User: A phenylalanine on a surface loop stands out at this site on the AMIN domain-containing protein from Nocardioides. How does a nanobody engage it and its neighbours?
Target: MTMLQAATEDRIAIHTVKNPAAGQLVEIGAGNRLDVKFTHGLTSSWEVVTRPVNLVPLAVGRASFSFLAFRTDVPVQELVLRRSSGETRTLRVVTQP
Starting nanobody: QVQLVESGGGLVQAGGSLRLSCAASGSTISDKFMGWYRQAPGKERELVAAISSSGDDTYYADSVKGRFTISRDNAKNTVYLQMNSLKPEDTAVYYCAAVVRGATFDYWGQGTQVTVSS

This is the structural model for those sequences.
Amino acid sequence: MTMLQAATEDRIAIHTVKNPAAGQLVEIGAGNRLDVKFTHGLTSSWEVVTRPVNLVPLAVGRASFSFLAFRTDVPVQELVLRRSSGETRTLRVVTQP
Amino acid sequence: QVQLVESGGGLVQAGGSLRLSCAASGSTISDKFMGWYRQAPGKERELVAAISSSGDDTYYADSVKGRFTISRDNAKNTVYLQMNSLKPEDTAVYYCAAVVRGATFDYWGQGTQVTVSS
């Protein structure tokens, strides 16, 4: 493993948050990908209700929870997801330079 | 309200080039993140390229890196997608989108068809 290999790869790091707790703080570097996953519950689906403007969806569909994080001046923003039951999860997203 | 109109699609031979334009009206896009998405038959609409409001930050899907270039001209309220070295796999309807505060993109264009023949 060499520093030269690391320096020549320009890969987007993927940060995966599984089954986020209410109010969970999520730190992600600018230019990286955020994935939010729910592993319990049937097809009772979650949906995005509130999205920080710097989190650009990678796909548009009813179960799409992958975002590219752009640089932002806003220190903390909320990503709010809601399941079909009405339950919500608020993630507090901090995008680091 | 922002209205987005895509243009520049068409039929092109593999290896060819096209330049898509997305003209915005009704409101400025200079403060908005902008994206190009594409949708092939039977597939979800997927992000191809995105650009920050200033133009300083860009993103490209792995399948188009090195071939496609997103750019913006905020004075003309327009976003572009230069598509080079086109492949049959790039065949899709291409949509321009403006990122607005909220759950989803609030503003989409009608789409422009790109067909790449082998």

Model: Numbering runs sequentially along each chain, not by an antibody scheme. All structures and outcomes here are model predictions, untested by experiment.

That residue is target Phe70, surrounded by binder Phe33, Ala50, Ser52, Asp57 and Tyr59. The binder's framework lies along the target's Val56 to Val60, with Arg45 and Leu47 making backbone hydrogen bonds, while CDR3 meets target Val53. Each variant is compared with the reference, the best design so far.

User: Should Asp57→Glu in CDR2 be considered a downgrade from the start?

Model: No, it is predicted to be a lateral move. Aspartate rests against target Phe70 and forms a salt bridge with target Arg71. The longer glutamate touches both, but trades the bridge for a hydrogen bond to Arg71's backbone. CDR3 contacts also shift, with no net benefit, so Asp57 stays.

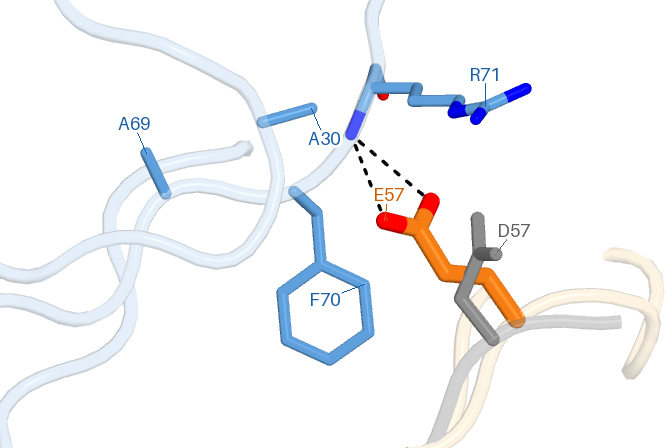
Asp57→Glu near target Phe70 and Arg71, with the old side chain gray, the new one orange and target residues blue. Throughout, dashed lines are the polar contacts of just the one model drawn; the discussion ignores those that don't recur across predictions.

User: Does the binder bind better with Val99→Phe in CDR3?

Model: Yes, the prediction is better. Valine touches only target Val53, whereas phenylalanine reaches target Arg51, Val56 and Pro57. The larger hydrophobic side chain probably covers this patch more fully. This variant becomes the reference.

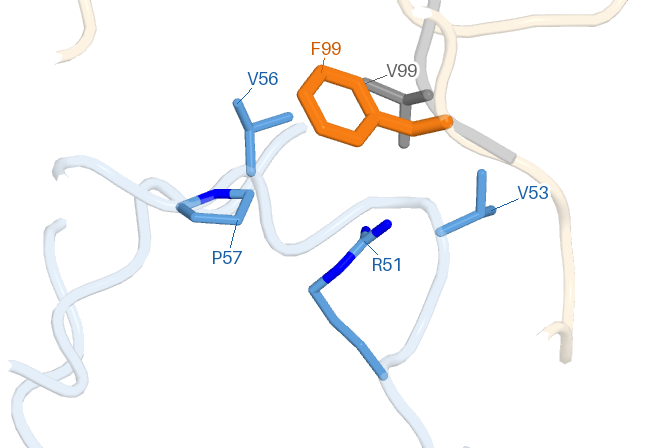
Val99→Phe with target Arg51, Val53, Val56 and Pro57.

User: With Phe99 in place, is binding up, down or flat after Asp57→Glu?

Model: Flat, as modelled. This time glutamate keeps the salt bridge to target Arg71 and the contact with target Phe70, and adds a hydrogen bond to Arg71's backbone. Either acid seems adequate here, and Asp57 remains.

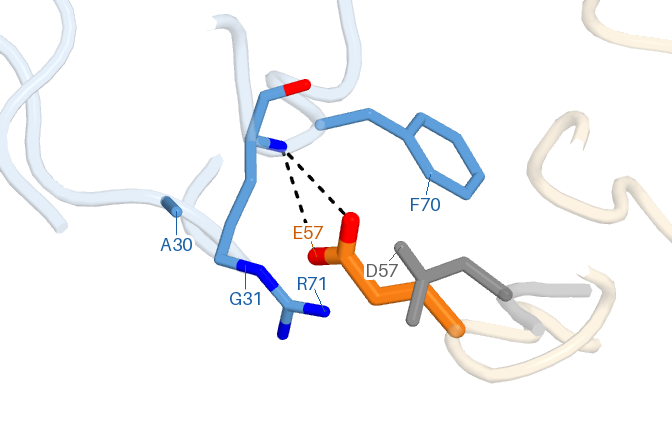
Asp57→Glu beside target Phe70 and Arg71.

User: Would Ala103→Val in CDR3 hurt how the binder sticks?

Model: No, little effect is expected. Alanine grazes target Val49 and Arg51, while valine settles against target Val48. That small hydrophobic contact at the edge of the site brings no clear gain, so the edit is dropped.

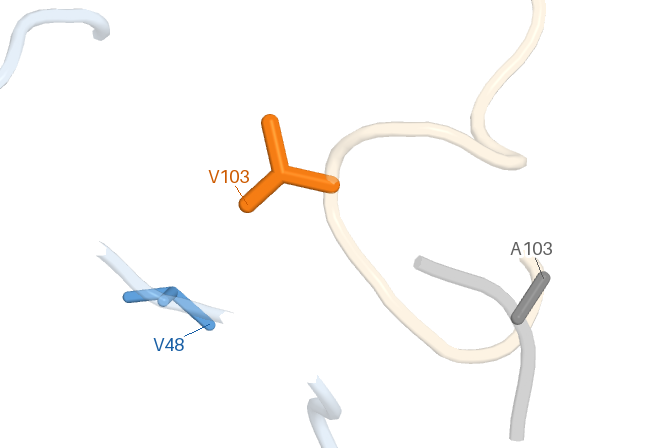
Ala103→Val near target Val48, with the old binder laid onto the new pose.

User: Is Phe33→Leu in CDR1 a step down from the reference?

Model: No, it is a predicted upgrade. Phenylalanine contacts target Val53, Asn54, Val56 and Phe70, and leucine keeps only Asn54 and Phe70. Lost contacts alone don't explain a gain, but a smaller, still hydrophobic side chain may fit more comfortably beside the target's ring. Leu33 joins the reference.

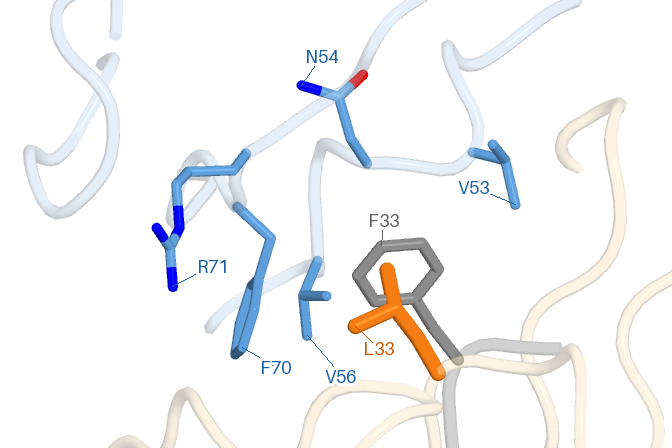
Phe33→Leu among target Val53, Asn54, Val56 and Phe70.

User: Does Leu33→Ser improve binding?

Model: No, it is predicted to be worse. Serine still touches target Phe70 but no longer reaches target Asn54. Short and polar, it probably leaves bare some surface that leucine covers. Leu33 is kept.

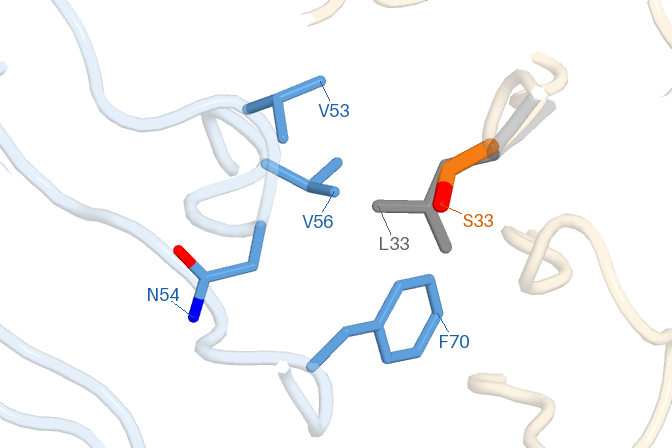
Leu33→Ser with target Asn54 and Phe70.

User: Up, down or flat after Ala50→Leu in CDR2?

Model: Far down, by the prediction. Alanine's methyl group sits directly against target Phe70. With leucine the complex cannot be placed reliably, so there are no new contacts to interpret. A likely cause is that the bulkier side chain takes space the target's ring needs. Ala50 stays.

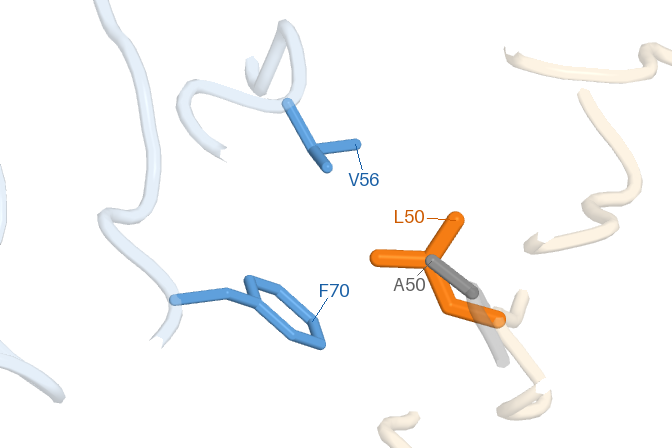
Ala50→Leu with target Val56 and Phe70.

User: Would the reversal Phe99→Val hurt?

Model: Yes, it is predicted to hurt. In the reference, phenylalanine lies against target Val56 and Pro57. Valine touches Val53 and Val56 instead, and binder Tyr37 also stops packing against Pro57. Valine again looks too small for this patch, so Phe99 is retained.

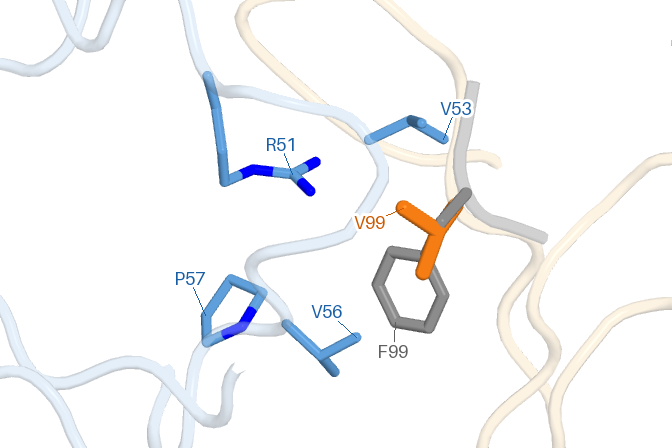
Phe99→Val with target Val53, Val56 and Pro57.

User: Should Arg101→Gly in CDR3 count as a downgrade?

Model: No, it is a computed upgrade. Arginine only brushes target Val53 and Gln77, and glycine only brushes target Arg51 and Val53, so direct contacts explain little. Glycine may let the loop bend more favorably, or removing a positive charge near Arg51 may help. Gly101 is carried forward.

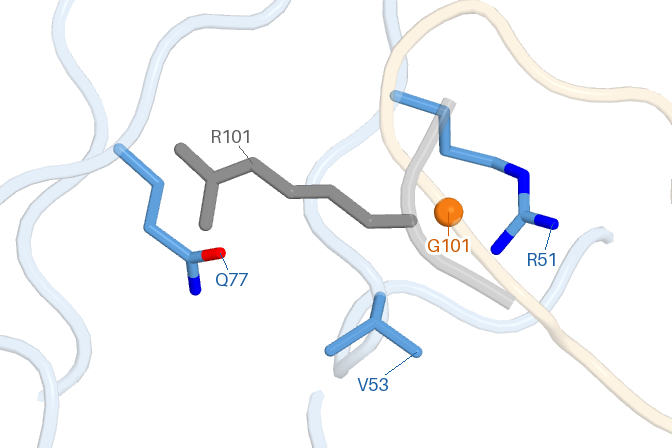
Arg101→Gly near target Arg51, Val53 and Gln77.

User: Does the binder hold on better with Gly102→Arg?

Model: No, a weaker hold is predicted. Gly102 makes a backbone-to-backbone hydrogen bond with target Arg51. Arginine loses that bond and hardly meets Arg51, while binder Tyr59 loses its contact with target Phe70. The bond may need a backbone shape that glycine adopts easily, and like charges could also repel. Gly102 stays.

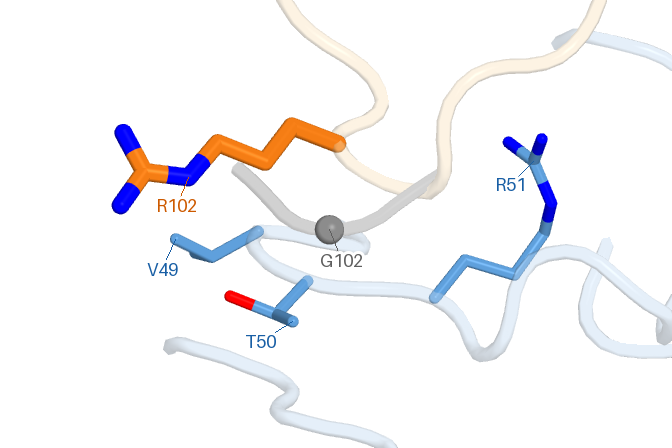
Gly102→Arg beside target Val49, Thr50 and Arg51.

User: Which way does binding go after Phe99→Ile?

Model: It is predicted to stay flat. Isoleucine keeps the contact with target Val56 and gives up the one with Pro57. Neither an aromatic ring nor that Pro57 contact seems essential, so hydrophobic bulk beyond valine's may be what matters. The reference keeps Phe99.

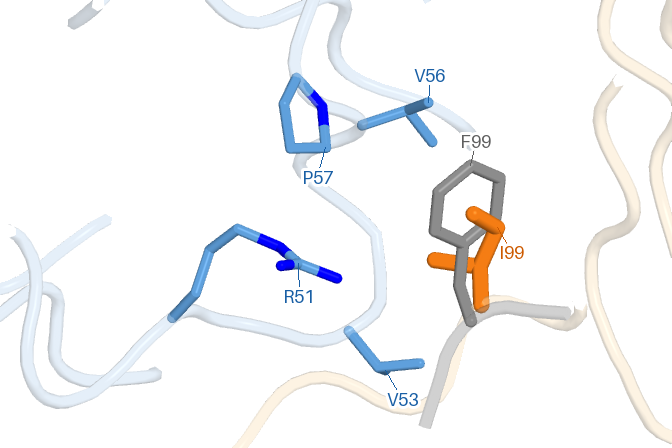
Phe99→Ile with target Val56 and Pro57.

User: Would Tyr59→Phe in CDR2 weaken binding?

Model: No, likely no real effect in the model. Tyrosine touches target Ile12, Leu68 and Phe70. Without the hydroxyl, the ring still meets Leu68 and Phe70, which suggests that it does most of the work on this hydrophobic surface. Tyr59 remains.

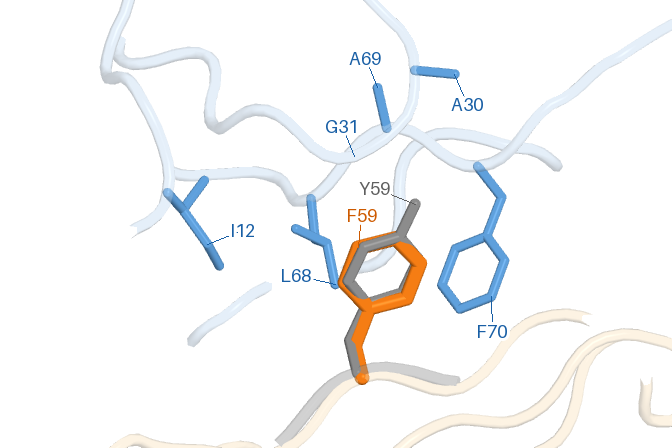
Tyr59→Phe with target Ile12, Leu68 and Phe70.

User: Is going back with Leu33→Phe a downgrade?

Model: Yes, a predicted downgrade. Phenylalanine adds target Val53 to leucine's contacts with Asn54 and Phe70, yet fares worse. With serine also worse, the position seems to prefer a medium-sized hydrophobic side chain, and touching more residues need not mean fitting better. Leu33 stays.

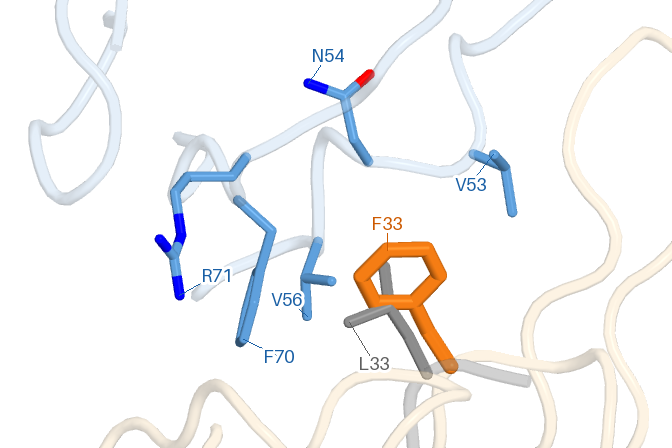
Leu33→Phe among target Val53, Asn54 and Phe70.

User: Is binding better with Val100→Tyr in CDR3?

Model: No, it is modelled as about the same. Valine skims target Arg51 and Val53, and tyrosine skims only Val53. The large ring apparently finds little to rest on, so Val100 is kept.

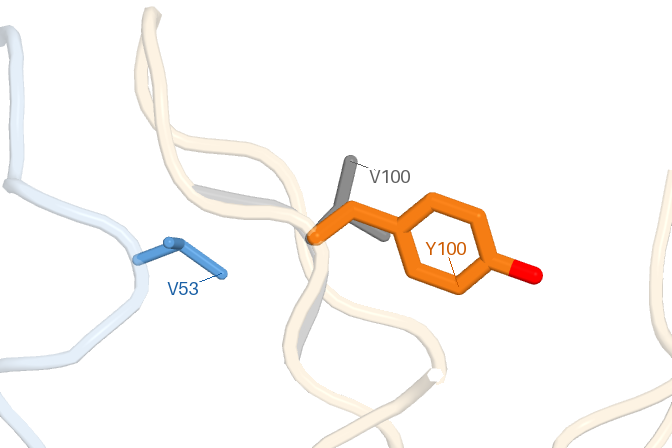
Val100→Tyr near target Val53.

User: Up, down or flat with Ala103→Lys?

Model: Flat, according to the prediction. Both side chains make only glancing contact with target Val49 and Thr50, and lysine gains no charge partner. Elsewhere, binder Tyr37 and Phe99 lose packing against target Pro57, and binder Tyr59 against target Phe70, without a clear cost. The reference is unchanged.

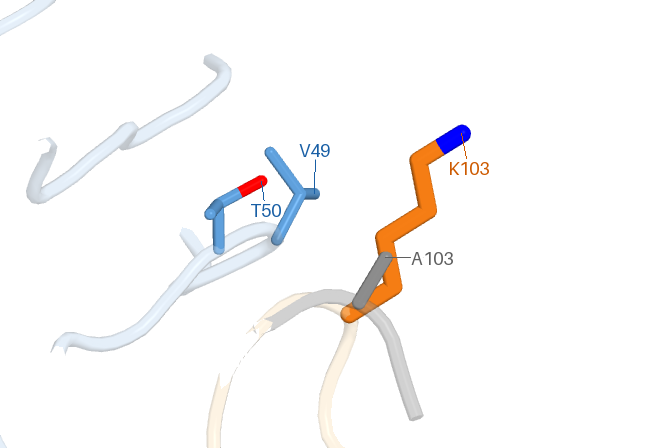
Ala103→Lys near target Val49 and Thr50.

User: Would Ile51→Leu in the binder's CDR2 do any harm?

Model: No, no real effect is expected. Either isomer is only marginally in touch with target Phe70, and probably serves mainly the nanobody's own fold. Binder Leu33 loses target Asn54 and binder Tyr59 loses Phe70, but these shifts appear tolerable. Ile51 stays.

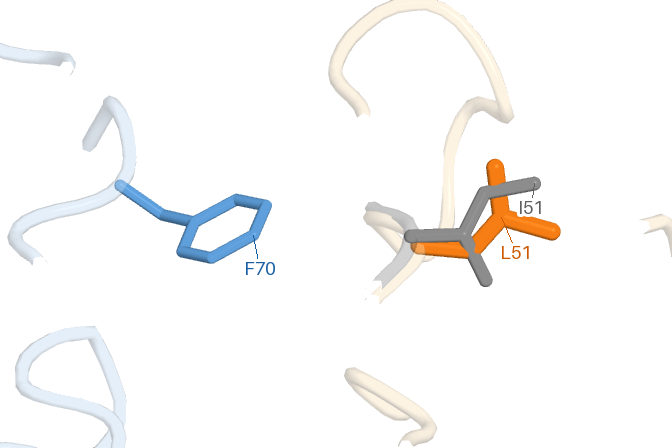
Ile51→Leu near target Phe70.

User: Should Ala103→Gly be considered a downgrade?

Model: No, it is essentially a lateral move in the prediction. Alanine grazes target Val49 and Thr50, and glycine just Val49. Since valine and lysine also change little, this side chain seems peripheral to the interface. Ala103 remains.

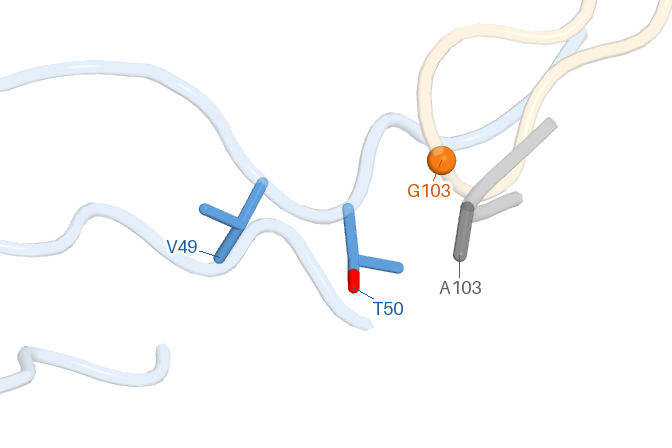
Ala103→Gly near target Val49 and Thr50.

User: Which design comes out best overall?

Model: The one carrying Phe33→Leu + Val99→Phe + Arg101→Gly. It is predicted to bind far better than the start, with a confidently modelled interface.
Its sequence: QVQLVESGGGLVQAGGSLRLSCAASGSTISDKLMGWYRQAPGKERELVAAISSSGDDTYYADSVKGRFTISRDNAKNTVYLQMNSLKPEDTAVYYCAAFVGGATFDYWGQGTQVTVSS

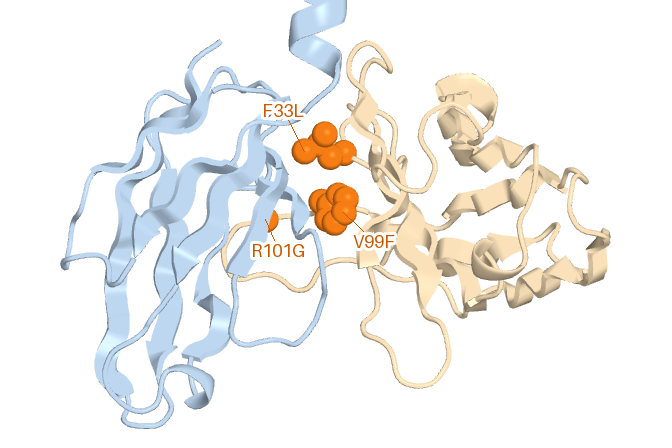
The whole final complex, with the target pale blue, the binder pale orange and the side chains that differ from the start as orange spheres.

User: What does this target want from a binder?

Model: The predictions favor a close fit around target Phe70: a small residue at binder position 50, a medium hydrophobic one such as leucine at 33, a tyrosine or phenylalanine ring at 59, and either acid at 57 facing target Arg71. At target Val56 and Pro57, they favor a substantial hydrophobic side chain from position 99, with phenylalanine and isoleucine comparable. Near target Arg51, they favor glycine at 101 and 102, the latter making a backbone hydrogen bond. Positions 100 and 103 tolerate the changes tried but gain nothing from them.

The binder's framework also carries the modelled interface, though no variant probes it. Tyr37, Arg45 and Leu47 hydrogen-bond to the target backbone at Pro57, Val60 and Leu58 respectively, and Trp108 covers Val60. Binder Glu44 and, in CDR3, Asp106 form salt bridges with target Arg62 and Arg51.

The predictions argue against phenylalanine or serine at 33, valine at 99, arginine at 101 or 102 and, most strongly, leucine's bulk at 50.